# Substitutions in a minibinder against a bacterial FMN reductase-like protein

A phenylalanine on one of the target's helices offers a broad, nonpolar ring for a binder to cover. The target is a bacterial NADPH-dependent FMN reductase-like domain-containing protein, and the binder is a helical minibinder of 71 residues. All structures and binding effects here come from computation, not experiment.

Target sequence: MKLSIINGSPRGASGNTEKLLEHFINGFSETAGNSTEKFYLIKERPDFEKLKGVFLDAEILMIAFPLYVDAMPGSVKEFFESLEPLKNKRPDLRLMFVIQNGFPETYHNRFVERYCEKLAKRLGCIYEGSICKGGCEGLTVQPPQLVEKVFSGFHNVGKSFGETGKLSPEVLSKLARPEHLTPENMKLVIPMVNNFLWDGLLNKNGAMDKKFDKPFE

Starting binder: MSPLLREGRRLVRIGREKYPDNAQVMFQVNLLADAADDYADDPDSDETEYVLILGVHLAKKVLQRYGYNNF

## H57->Y

What happens when H57, on binder helix 3, becomes tyrosine?

Computed binding stays about level. Histidine touches target P143, while the larger ring also reaches V141, Q142 and P144. The wider contact brings no clear benefit, so the starting design remains the baseline, the best design so far.

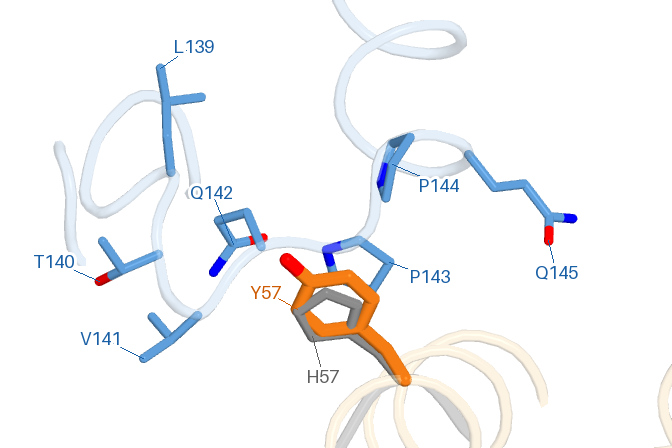
H57->Y beside target V141 to P144, with the old side chain gray, the new one orange and target residues blue. These views use one predicted model apiece and draw its polar contacts as dashes; the text goes by what most predictions agree on, which may be fewer bonds.

## Y19->F

Does removing a hydroxyl with Y19->F matter?

It is predicted to be harmless. Neither ring at this binder loop position makes steady contact with the target. Binder Y66 loses its hydrogen bond to target D199 at no evident cost, and the baseline stands.

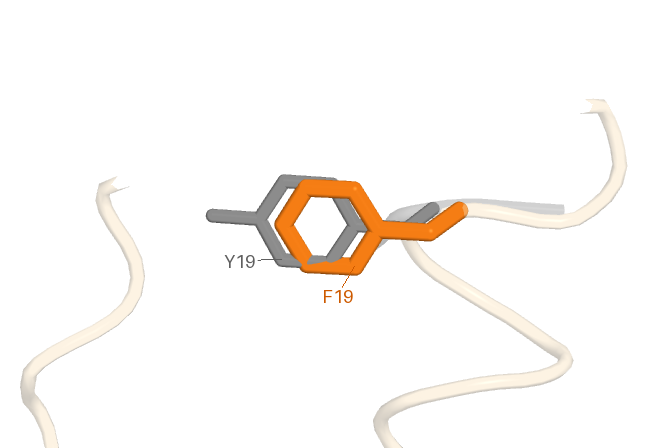
Y19->F, with no target residue near enough to draw.

## V51->M

How does V51->M in helix 3 fare?

It is a large predicted loss. Valine nestles against target N185, L188 and V189, whereas the methionine design has no reliable placement. The longer side chain may not fit this patch.

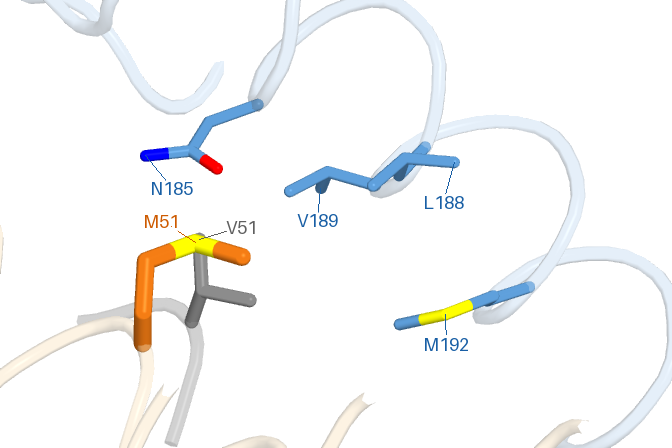
V51->M with target N185, L188, V189 and M192.

## Y50->W

What does Y50->W do in the same helix?

The design is about equal by the score and is not kept. Both rings touch target P104 and L146, and tryptophan exchanges L181 for P178 and V189, apparently an even trade of nonpolar contacts.

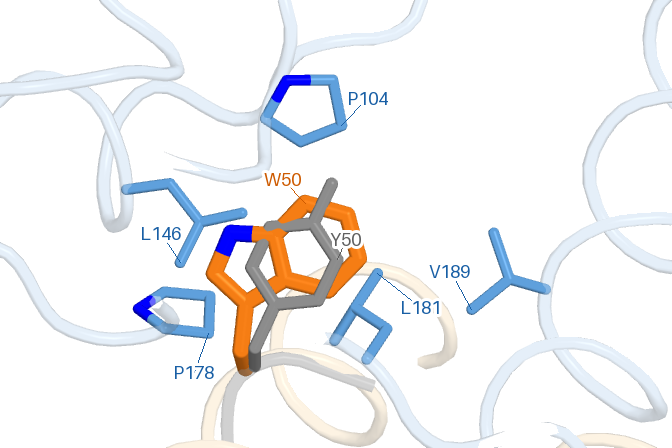
Y50->W among target P104, L146, P178, L181 and V189.

## Q28->L

What if Q28 in helix 2 becomes leucine?

Computed binding goes up, and Q28->L joins the baseline. Glutamine hydrogen-bonds to target N195 and the backbone of M192. Leucine instead lies against target F196, which binder F27 now also reaches. Covering that ring probably outweighs the lost hydrogen bonds, including one from binder Q24 to N195.

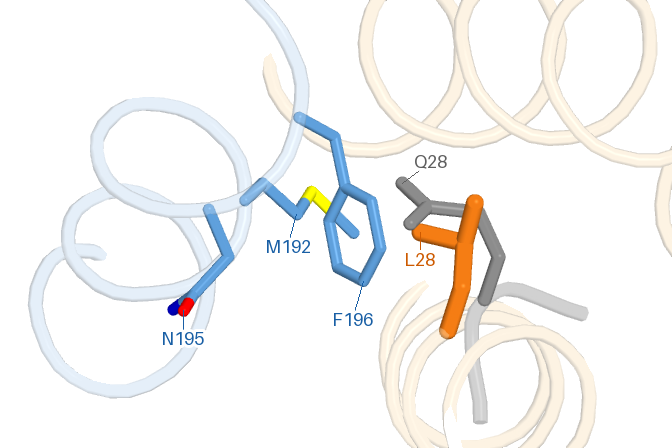
Q28->L beside target M192, N195 and F196.

## F27->Y and A35->V

How do F27->Y and A35->V work together in helix 2?

The pair is far inferior by the score. Position 27 keeps target F196 but loses P191. V35 presses on target L188, which alanine only grazes, while binder D34 and V51 lose it. The added hydroxyl or crowding near L188 could be responsible, but neither is tested alone.

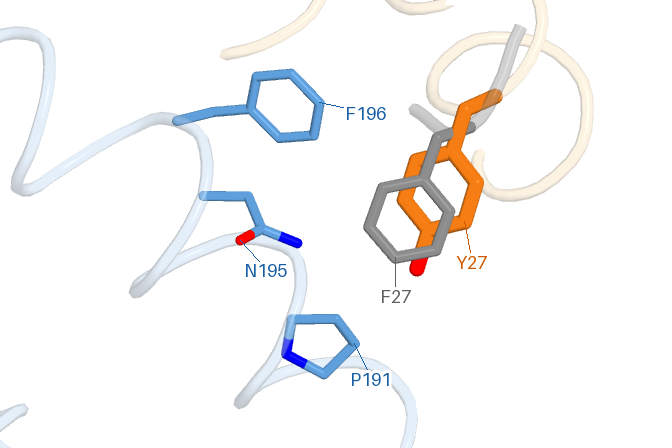
F27->Y with target P191, N195 and F196.

## H57->Y alongside L28

What does H57->Y do with L28 present?

It is again predicted to be harmless, and the baseline is unchanged. Both side chains hydrogen-bond to the backbone of target V141 and touch Q142 and P143. Tyrosine adds contact with V141 and P144, while binder R65 loses its salt bridge to target D199.

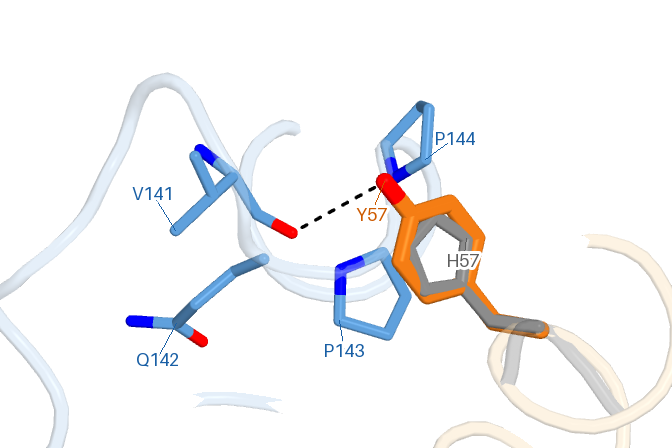
H57->Y near target V141, Q142, P143 and P144.

## E49->Y and H57->Y

And if E49->Y accompanies H57->Y in helix 3?

This design is superior by the score, and both substitutions join L28 in the baseline. Position 49 trades a salt bridge with target K149 for packing against it and hydrogen bonds to the backbones of L146 and K149. Y57 hydrogen-bonds to target E137 and rests on G138 and V141.

The binder shifts, bringing its helix 1 residues P3, L4 and E7 onto target Q145 and L146. Since H57->Y alone is neutral, the gain appears to need Y49, either by itself or in partnership with Y57.

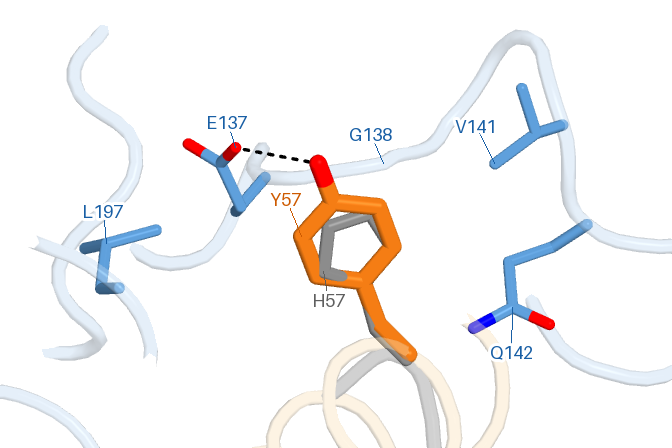
H57->Y near target E137, G138 and V141, with the old binder laid onto the new pose.

## E7->R and F27->Q

What follows from E7->R in helix 1 plus F27->Q in helix 2?

Computed binding goes down sharply. Position 7 leaves target L146 and only brushes Q145, while position 27 keeps F196 but loses P191. The binder shifts, and its P3 and L4 contacts disappear. This design cannot separate the two effects.

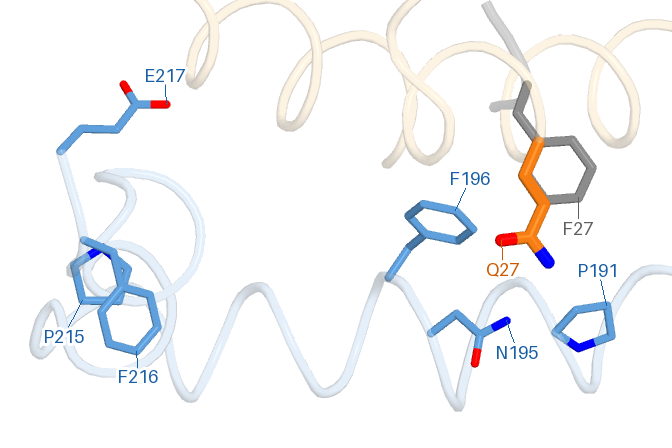
F27->Q with target residues including P191, N195 and F196.

## V56->I

Does one extra carbon in helix 3, V56->I, make a difference?

It is predicted to be very harmful. Valine lightly touches target Q142 and L146, and isoleucine makes no steady contact. The pose moves and helix 1 loses its hold, suggesting that this arrangement has little room for added bulk.

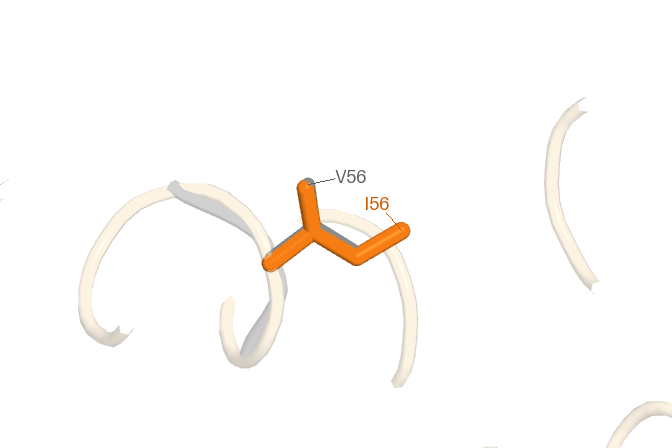
V56->I, with the old binder laid onto the new pose and no target residue near enough to draw.

## E7->R

How does E7->R fare alone?

The result is a large predicted loss. Glutamate lies against target L146, but the arginine design cannot be placed with confidence. That contact does not explain a charge preference. Still, this substitution could account for the earlier paired loss, leaving F27->Q unresolved.

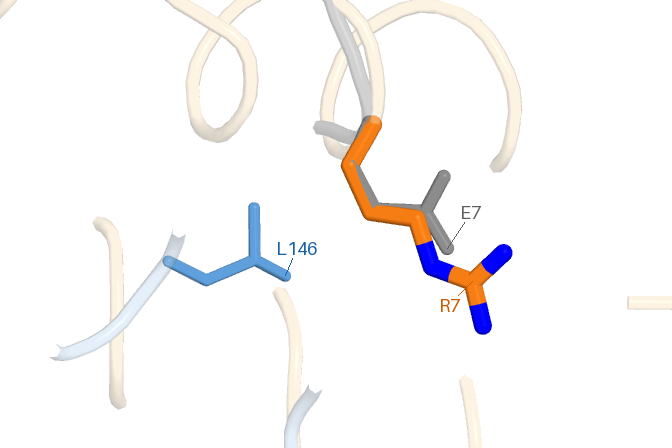
E7->R beside target L146, with the variant laid onto the earlier pose.

## V51->Q and K61->N

What comes of two amides in helix 3, V51->Q and K61->N?

The design is far inferior by the score, and its pose is uncertain. In the baseline, V51 meets target N185, L188 and V189, while K61 has no steady partner. A longer, polar residue at 51 is the likelier cause, though it is not isolated.

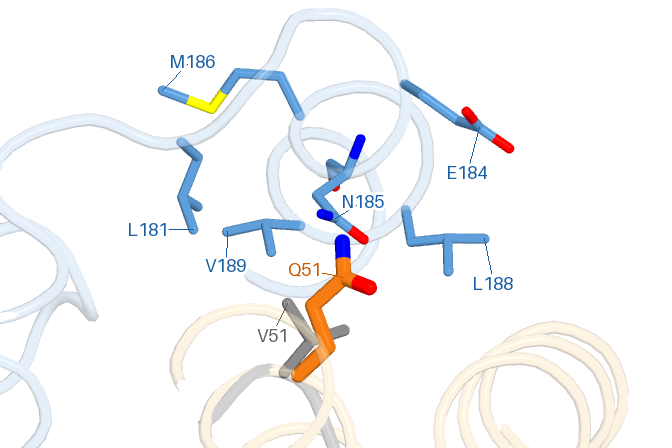
V51->Q near target N185, L188 and V189, with the variant laid onto the earlier pose.

## D44->E and E47->R

What about D44->E in a loop with E47->R in helix 3?

Together they are predicted to be very harmful. E47 hydrogen-bonds to target T182 and N185 and touches P178 and L181, whereas D44 only skims K149. Neither replacement holds a steady contact. Losing the E47 network is a plausible cause, but D44->E may contribute.

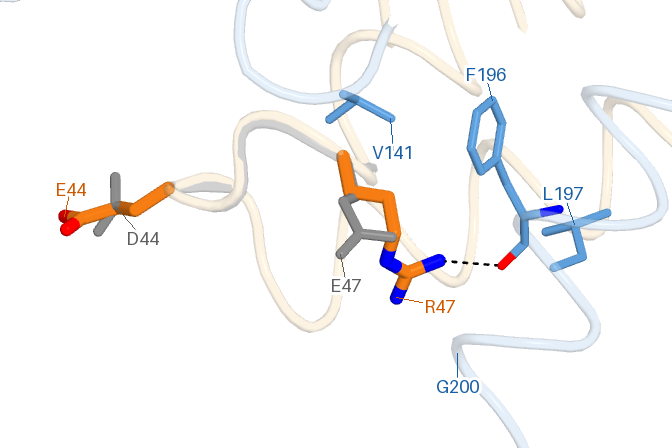
E47->R and D44->E, with the old binder laid onto the new pose and target V141, F196, L197 and G200 drawn.

## K60->E

How does reversing a charge in helix 3 with K60->E turn out?

Computed binding goes down steeply. Lysine donates a hydrogen bond to target Q142, and the shorter glutamate finds no steady partner. The binder shifts and its helix 1 contacts vanish, so that bond may help hold the pose.

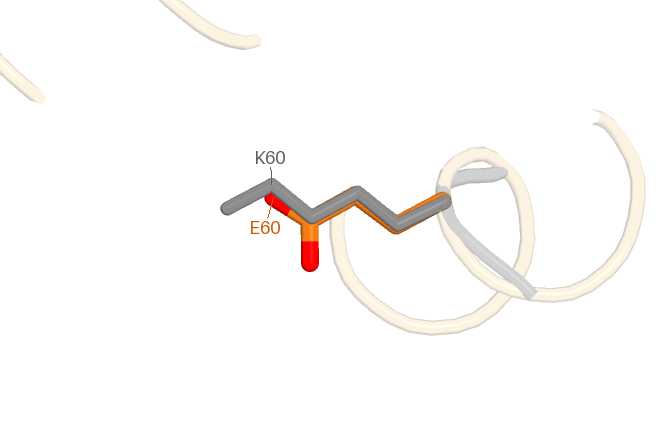
K60->E, with the old binder laid onto the new pose and no target residue within drawing range.

## Y57->R

What does Y57->R do in helix 3?

It brings a predicted loss. Arginine forms a salt bridge with target E137 but gives up G138 and V141, and binder F27 and L28 come off target F196. The charge pair apparently cannot repay the lost packing.

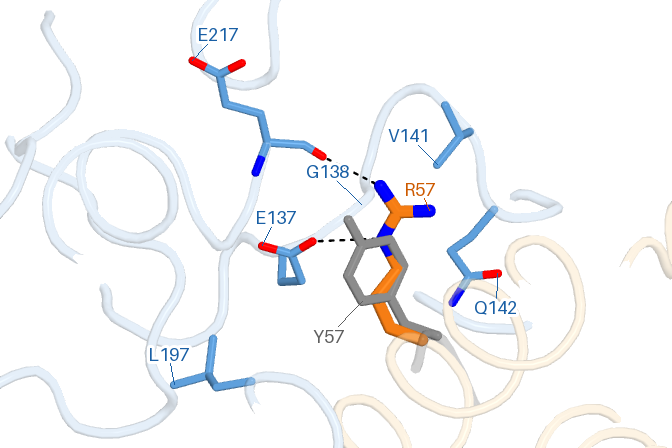
Y57->R with target residues including E137, G138 and V141.

## What this target wants from a binder

The best design carries Q28->L, E49->Y and H57->Y, and is far superior to the start by the score.

Final binder: MSPLLREGRRLVRIGREKYPDNAQVMFLVNLLADAADDYADDPDSDETYYVLILGVYLAKKVLQRYGYNNF

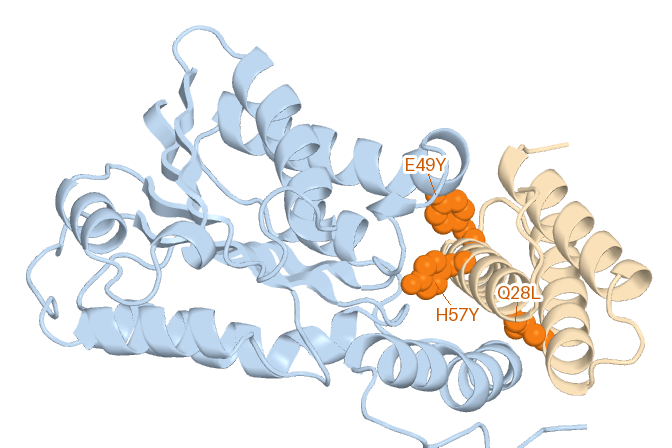
The final complex, with the target pale blue, the binder pale orange and side chains that differ from the start as orange spheres.

The predictions favor nonpolar cover for target F196, supplied by binder F27, L28, L58 and V62, and a compact valine at 51 against target L188 and V189. They favor tyrosines at 49 and 57 together, which combine packing with hydrogen bonds near target K149 and E137. They also support keeping binder E47 and K60 as hydrogen-bond partners, the first for target T182 and N185 and the second for Q142.

They disfavor longer side chains at binder position 51, isoleucine at 56, arginine at 7 or 57, and charge reversal at 60 and probably 47. An added contact or salt bridge is not enough for a predicted gain, especially when packing elsewhere is lost.